The target was a siderophore-interacting protein C-terminal domain-containing protein from Brachybacterium, possibly a single domain of it, and the binder was a nanobody.

Target sequence: MIARTPRHLLIGDEQDVSLLRMVLASFPEDAVGELLLELPNPECPPIPAPDGIALRPLPRAVGAPPGVRACMALGAWIDEWVLDEHASAKGHAIFVGMAGNPFVERWCEAMLGHHPQLHLHRPWRASAPQ

Starting nanobody: QVQLQESGGGLVQAGGSLRLSCAASGTIPKFYVMGWYRQAPGKERELVAGINNRGTTEYADSVKGRFTISRDNAKNTVYLQMNSLKPEDTAVYYCAVLEFFYAESPRFFTYWGQGTQVTVSS

Predicted starting complex, target first:
């Protein structure tokens, strides 16, 4: 049996915790990937997830705008798992929370401008009227 | 391909109750979060309450103890019982389904309803 499993990235901040809990609780047991959670302090809320989903807290640096740490981590993940010449071109799904954060919005637009083949899912923006 | 129809909004006095319904039709995904978001004028959409395919629920802190989400799987319908309503609950309430598609080409996708107005007068 070929054991190739899609790799998921979920990224958000402290305001996304409720949604992320429900999303991760719905994942199949064999899901793999990472949860990147930007936090105002090092205390991390519990978010149960399949064993293959690694939670990586991203404490916000003093003076940094919300979203900066998350976008840096998102970019590094994309470079490693999506854009690297040895990465699988298939089997990636990316969820980007932090709705209403203008830095994250502009960062995602810029990233998609450079790599139009990427899909960065923003649930508050997809399928909505207008 | 999910279509969502909200109902149950309206005008109510503070302290009153309303029950919102969201009927889903089309191909219902195996993995999902379904729930309610609200948007007041000049504010961003916020999650109010949600329930996933396994029955796990979450609530915004501002509505805990007052709102209850429930699901009727036979009707593919989610309900939001809103008790002890306050003027700050005034908003357009949107039903949404966030689906996770597991296949060779996985993805996240969100379907939105058209919204239903809830107005709570003082």
């Amino acid at each position: 049996m070929i054991a190739r499993t899609p790799r998921h990235l979920l990224i958000g901040d402290e305001q996304d915790v409720s949604l992320l809990r429900m999303v991760l609780a719905s994942f199949p047991e064999d899901a793999v990937g990472e949860l990147l959670l930007e936090l105002p302090n090092p205390e991390c809320p519990p978010i149960p997830a399949p064993d293959g989903i690694a939670l990586r807290p991203l404490p916000r640096a003093v003076g940094a705008p919300p979203g900066v740490r998350a976008c840096m981590a998102l970019g590094a993940w994309i470079d490693e798992w999506v854009l690297d010449e040895h990465a699988s071109a298939k089997g990636h799904a990316i969820f980007v929370g932090m709705a209403g954060n203008p830095f994250v919005e502009r960062w995602c637009e810029a990233m998609l401008g450079h790599h139009p083949q990427l899909h960065l899912h923003r649930p508050w923006r997809a399928s909505a009227p207008q | 391909q999910v279509q969502l129809q909200e109902s149950g909004g309206g005008l109510v006095q503070a302290g009153g109750s309303l029950r919102l319904s969201c009927a889903a039709s089309g191909t219902i995904p195996k993995f999902y979060v379904m729930g309610w978001y609200r948007q007041a004028p000049g504010k961003e959409r916020e999650l109010v309450a949600g329930i996933n395919n396994r029955g796990t629920t979450e609530y915004a802190d501002s509505v805990k103890g007052r709102f209850t989400i429930s699901r009727d799987n036979a009707k593919n319908t989610v309900y939001l019982q809103m008790n002890s309503l306050k003027p700050e609950d005034t908003a357009v309430y949107y039903c949404a389904v966030l689906e996770f598609f597991y296949a060779e080409s996985p993805r996240f996708f969100t379907y939105w309803g058209q919204g239903t107005q809830v107005t709570v007068s003082s």

Residues are numbered sequentially along each chain, without an antibody numbering scheme. All structures and effects on binding were computed, and none was tested experimentally.

The site included the target's Ser18–Ser26 helical stretch, the adjoining Phe27 and Pro28, and strands carrying His8, Leu10 and His92–Phe95. The nanobody's CDR1 and CDR2 lay along the helix and the loop after it, CDR3 reached across to the strands and His121, and the framework met Leu19 and Trp124. Each mutant was compared with the parent sequence, meaning the best design up to that point.

## Mutant 1: F108L

Phe108 in CDR3 rested against the target's His8, Leu10, Phe27, Ala93, Ile94 and Phe95, and both touched His121 and made a backbone hydrogen bond to it. The swap greatly loosened the predicted grip and was dropped. Leucine kept the bond and added one to His119, but packed only against Phe95 and His121. It was probably too small for this hydrophobic pocket.

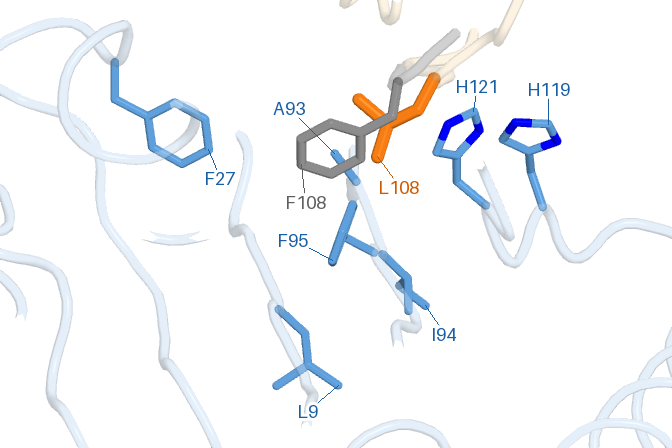
F108L near target Phe27, Ala93–Phe95 and His121, with the old side chain gray, the new one orange and target residues blue. Throughout, dashed lines are the polar contacts of just the one model drawn; the text counts only contacts that most of the models share.

## Mutant 2: F100E

Phe100 in CDR3 lay on the target's Val23, Ser26 and Phe27. The mutant was predicted to fall far short of the parent sequence and was set aside. Glutamate found no stable contact, and the nanobody shifted on the target. A charge was probably costly to bury on this largely nonpolar patch.

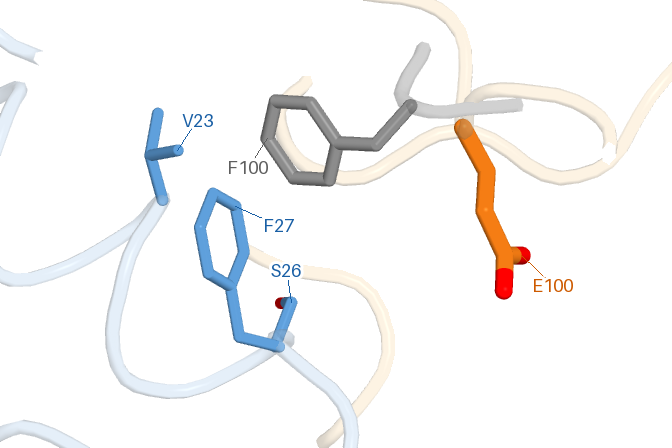
F100E beside target Val23, Ser26 and Phe27.

## Mutant 3: F108P

This swap put proline in place of the pocket-filling Phe108. The computed effect on binding was strongly negative, and phenylalanine stayed. No reliable bound arrangement emerged, so contacts could not be read. Proline lacks both the aromatic ring and a backbone NH, and may also have distorted the loop.

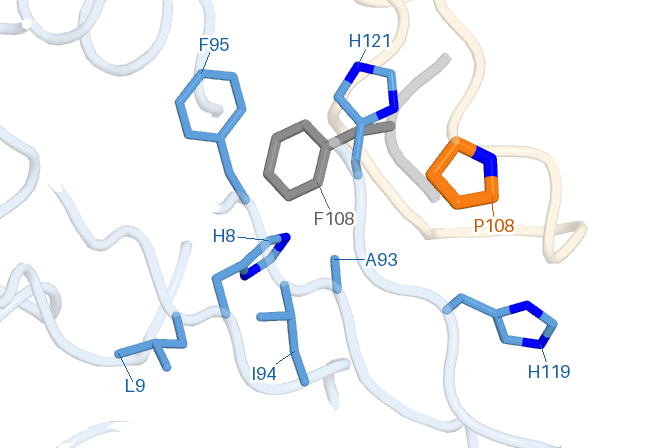
F108P with target His8, Ala93–Phe95 and His121.

## Mutant 4: F109E

Phe109 in CDR3 only grazed the target's His121. The swap made the nanobody stickier in the prediction, and this mutant became the parent sequence. Glutamate also just brushed His121, so the contacts did not explain the gain.

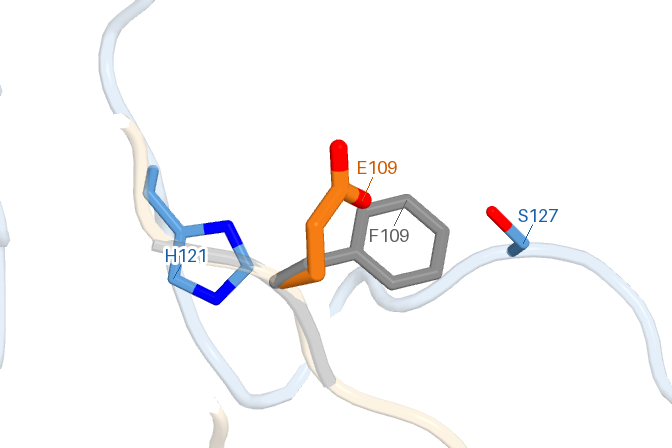
F109E near target His121 and Ser127.

## Mutant 5: P106I

Pro106 in CDR3 sat against the target's Pro6, Gly91 and His92. Versus the parent sequence, the mutant was predicted to be the weaker binder and was not kept. Isoleucine retained Pro6 but traded Gly91 and His92 for Ala93, while the binder's Phe108 lost Leu10 and gained a backbone bond to His119. Proline's rigid ring may have helped position the loop.

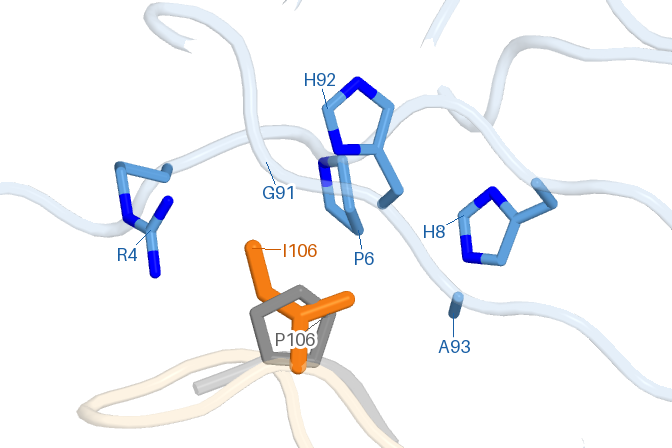
P106I among target Pro6 and Gly91–Ala93.

## Mutant 6: N52D

Asn52 in CDR2 hydrogen-bonded to the backbone of the target's Met22 and nestled against Met22 and Ser26. The modeled grip loosened sharply, and the swap was discarded. Aspartate bonded to Ser26 instead, while the binder's Arg54 lost its bond to the Phe27 backbone and Thr56 left Ala25. Asparagine can donate a hydrogen bond to a backbone carbonyl and aspartate cannot, which likely mattered here.

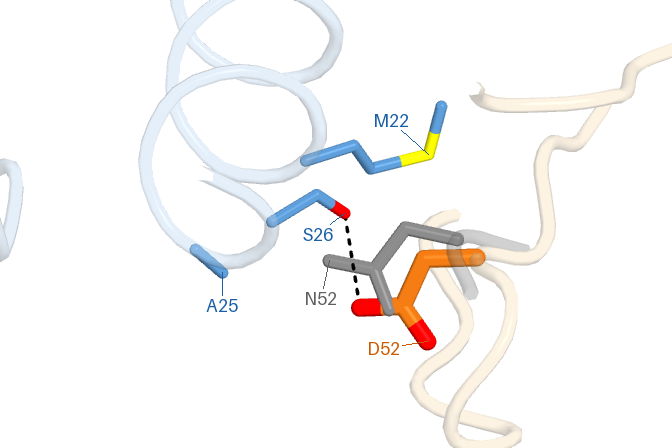
N52D beside target Met22, Ala25 and Ser26.

## Mutant 7: F108W

Tryptophan replaced Phe108, the ring lying between the target's Phe27 and its strands. The predicted hold on the target weakened, and the parent sequence stood. Tryptophan kept Phe27, Phe95 and His121 and reached Val23, but lost His8, Leu10, Ala93 and Ile94. The binder's Phe100 also left Ser26 and Phe27 for His8 and Ala93. The larger ring apparently fitted less well and displaced its neighbor.

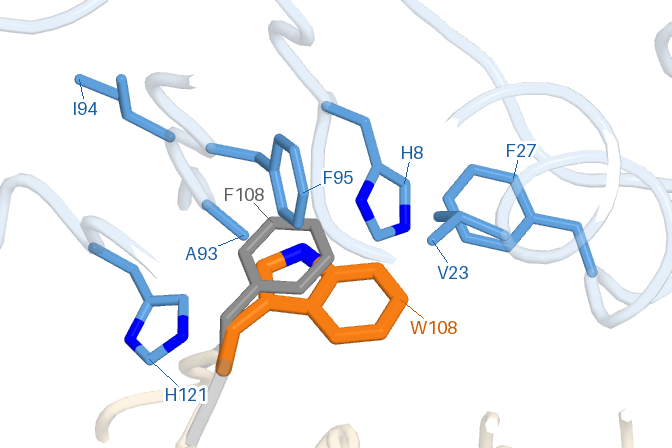
F108W with target His8, Val23, Phe27, Ala93–Phe95 and His121.

## Mutant 8: F100I

Phe100, still covering the target's Val23, Ser26 and Phe27, was swapped for isoleucine. The mutant outperformed the parent sequence in predicted binding and replaced it. Ile100 kept Val23 and Phe27, the binder's Phe101 gained a backbone hydrogen bond to His8, and Arg54 bonded to the Ala25 backbone. A smaller side chain that remained hydrophobic may have let the loop settle closer.

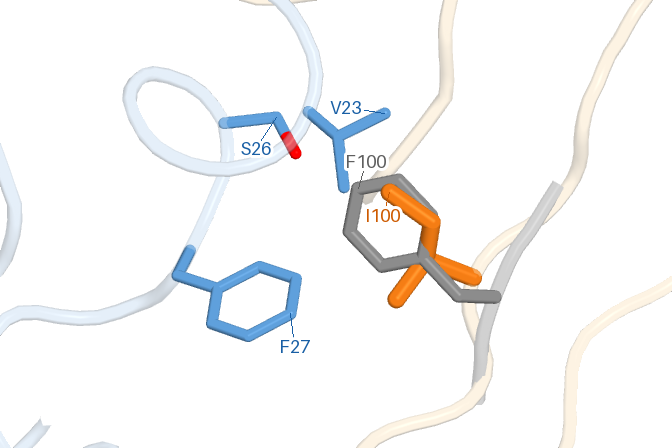
F100I beside target Val23, Ser26 and Phe27.

## Mutant 9: I100R+Y102L

Ile100 touched the target's Val23 and Phe27, while Tyr102, also in CDR3, lay on His8, Pro28 and Ala31 and bonded to the Asp30 backbone. The joint effect on predicted binding was strongly negative, and neither swap was kept. Arg100 bonded to His8 and kept Phe27 but left Val23, Leu102 made no lasting contact, and the binder's Phe101 lost its bond to His8. The added charge, the missing ring or both could have been responsible.

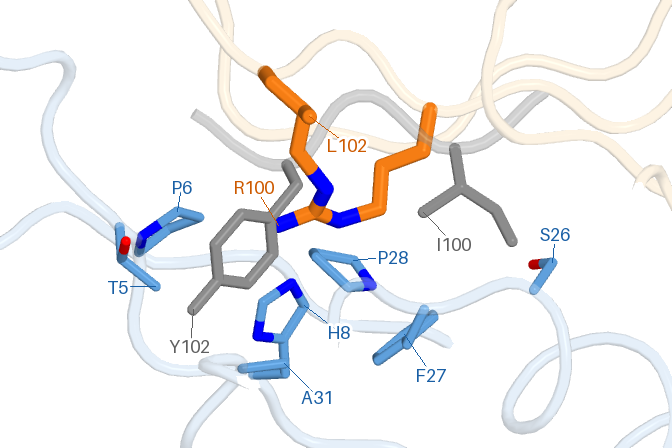
I100R+Y102L near target His8, Phe27, Pro28 and Ala31.

## Mutant 10: F31H+Y102F

Phe31 in CDR1 touched the target's Pro28, and Tyr102 held His8, Pro28, Ala31 and the Asp30 backbone. Together the swaps made the modeled nanobody stickier, and both entered the parent sequence. His31 kept Pro28 and added a hydrogen bond to the Ser26 backbone. Phe102 gave up the Asp30 bond but added Phe27 to its packing, and framework Trp112 reached the target's Ser127. The new bond or the broader ring contact may have helped, but neither swap was tried alone.

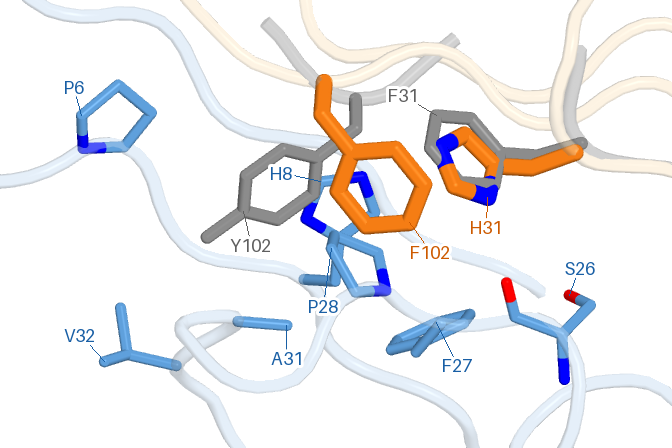
F31H+Y102F near target His8, Ser26–Pro28 and Ala31.

## Mutant 11: F108L

This swap was repeated in the updated parent sequence, where Phe108 contacted the target's His8, Leu10, Ala93–Phe95 and His121. The mutant was predicted to be much the weaker binder and was dropped. Leucine again reached only Phe95 and His121, and the binder's Leu98 and Ile100 lost Phe95 and Phe27, respectively. A new salt bridge from the binder's Glu58 to Arg21 apparently could not offset an underfilled pocket.

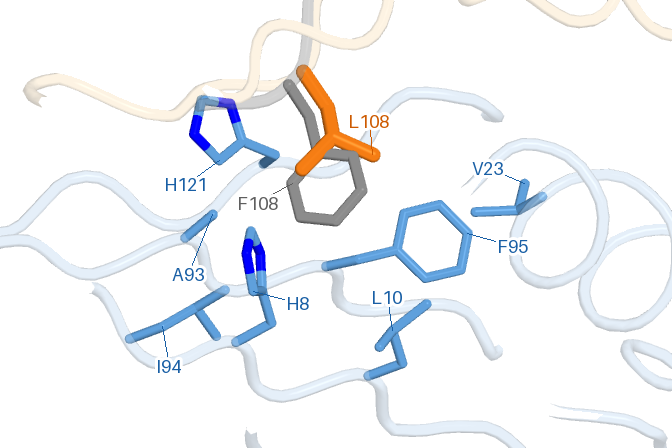
F108L with target His8, Leu10, Ala93–Phe95 and His121.

## Mutant 12: E104R

Glu104 in CDR3 made only glancing contact with the target's Lys90. The predicted grip stayed about the same, and the parent sequence was retained. Arginine was equally aloof from Lys90, though the binder's Trp112 lost Ser127. The position was probably too exposed for a charge reversal to matter.

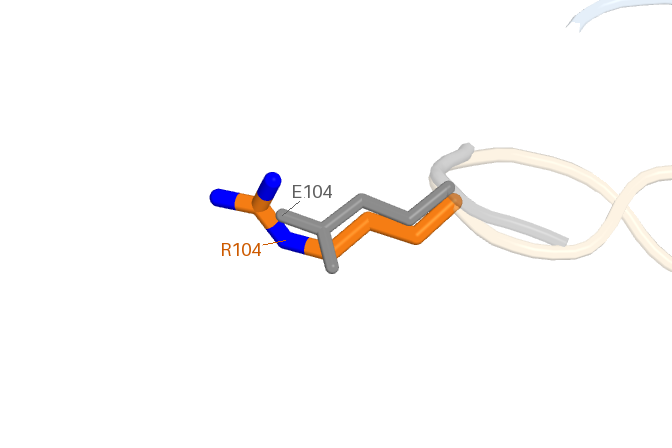
E104R, with no target residue close enough to be drawn.

## Mutant 13: N53K

Asn53 in CDR2 leaned on the target's Ser26. The swap loosened the computed grip considerably and was not carried forward. Lysine had no persistent contact, and the neighboring Asn52 lost its packing on Met22 and Ser26 along with its hydrogen bond. Despite new contacts elsewhere, the long, charged side chain seemed to unseat CDR2 from the helix.

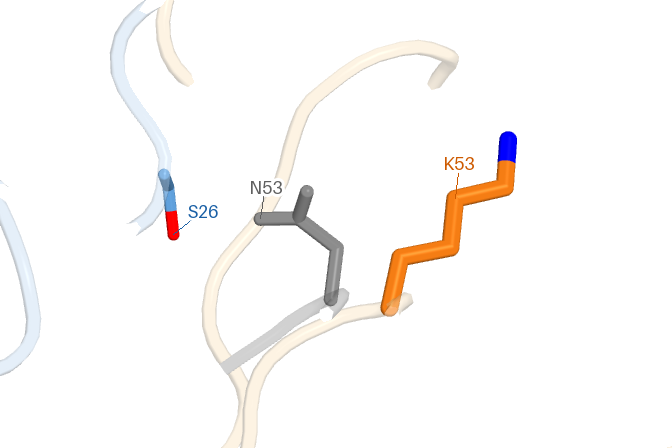
N53K beside target Ser26.

## Mutant 14: T57I

Thr57 in CDR2 scarcely reached the target's Met22. The mutant roughly matched the parent sequence in predicted binding and did not replace it. Isoleucine stayed just as marginal, while the binder's Thr56 gained Met22 and Trp112 lost Ser127. Extra hydrophobic bulk apparently had little to pack against here.

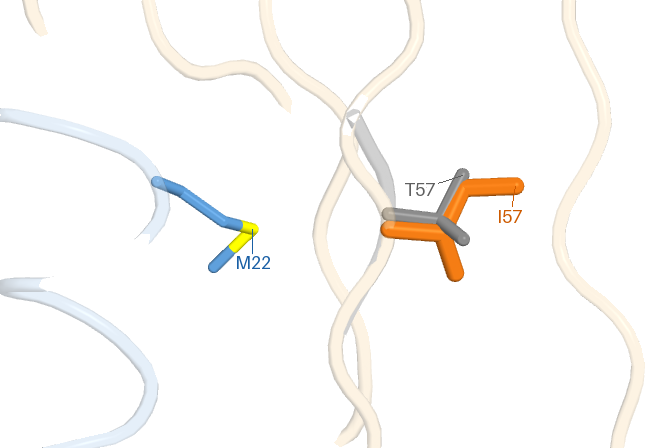
T57I near target Met22.

## Mutant 15: N53L+F108S

Asn53 rested on the target's Ser26, and Phe108 occupied the pocket by the strands. The modeled effect of the pair was strongly negative, and both were discarded. Leu53 made no stable contact, Ser108 only skimmed His121, and the nanobody moved, with its His31 losing Ser26 and Pro28. Other swaps at each position had already fared badly, so either could have contributed.

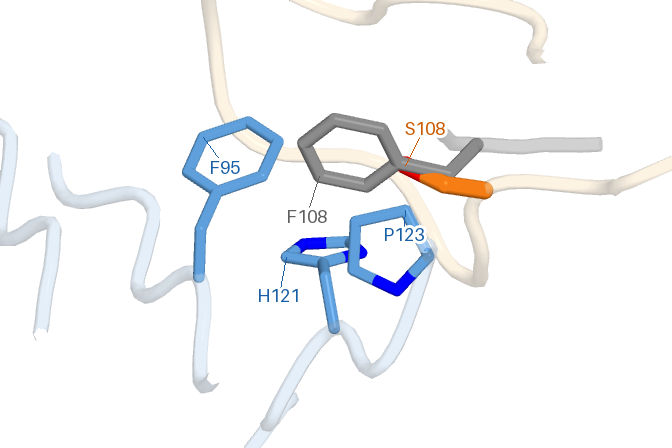
F108S near target Phe95, His121 and Pro123, with the old binder laid onto the new pose.

## Mutant 16: P106E

Pro106 still lay against the target's Pro6, Gly91 and His92. The swap left the nanobody far less sticky in the prediction and was not kept. Glutamate hardly touched His92, and more distant contacts went too, including the binder's His31 with Pro28 and Asn52 with Met22. As with isoleucine, losing proline's shape and rigidity was a plausible cause, perhaps compounded by the charge.

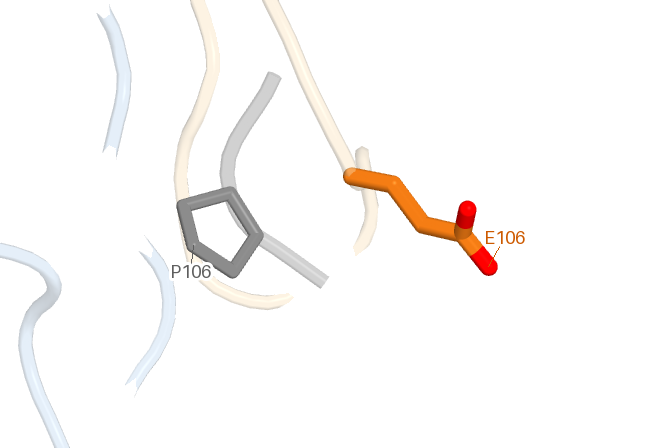
P106E, with the old binder laid onto the new pose and no target residue close enough to be drawn.

## The final design

The best design was mutant 10, carrying F31H+F100I+Y102F+F109E. It was predicted to bind far better than the starting nanobody, with a confidently modeled interface.

Final nanobody: QVQLQESGGGLVQAGGSLRLSCAASGTIPKHYVMGWYRQAPGKERELVAGINNRGTTEYADSVKGRFTISRDNAKNTVYLQMNSLKPEDTAVYYCAVLEIFFAESPRFETYWGQGTQVTVSS

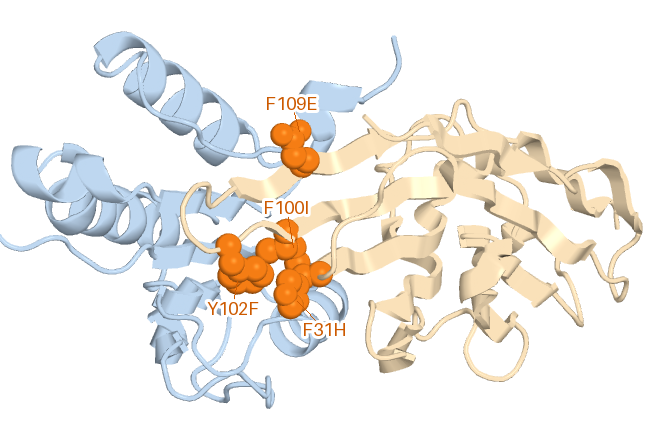
The final complex, with the target pale blue, the binder pale orange and side chains that differ from the start as orange spheres.

## What the target wanted

The predictions favored a hydrophobic CDR3 spanning the target's helix and strands. Binder position 108 was best served by phenylalanine, against Leu10, Ala93–Phe95 and His121. Position 100 preferred isoleucine on Val23 and Phe27, and position 106 preferred proline by Pro6, Gly91 and His92. Phenylalanine at 102 and histidine at 31 were favored as a pair around Pro28.

Along the helix, the models favored asparagine at binder positions 52 and 53, with Asn52 bonding to the Met22 backbone. At the margins, glutamate was preferred at 109 for no evident reason, and the swaps at 57 and 104 made little difference. Framework contacts with Trp124 persisted but were never probed.

The predictions argued against smaller or larger residues at 108, charged side chains at 52, 53, 100 or 106, and new polar contacts gained at the expense of established packing.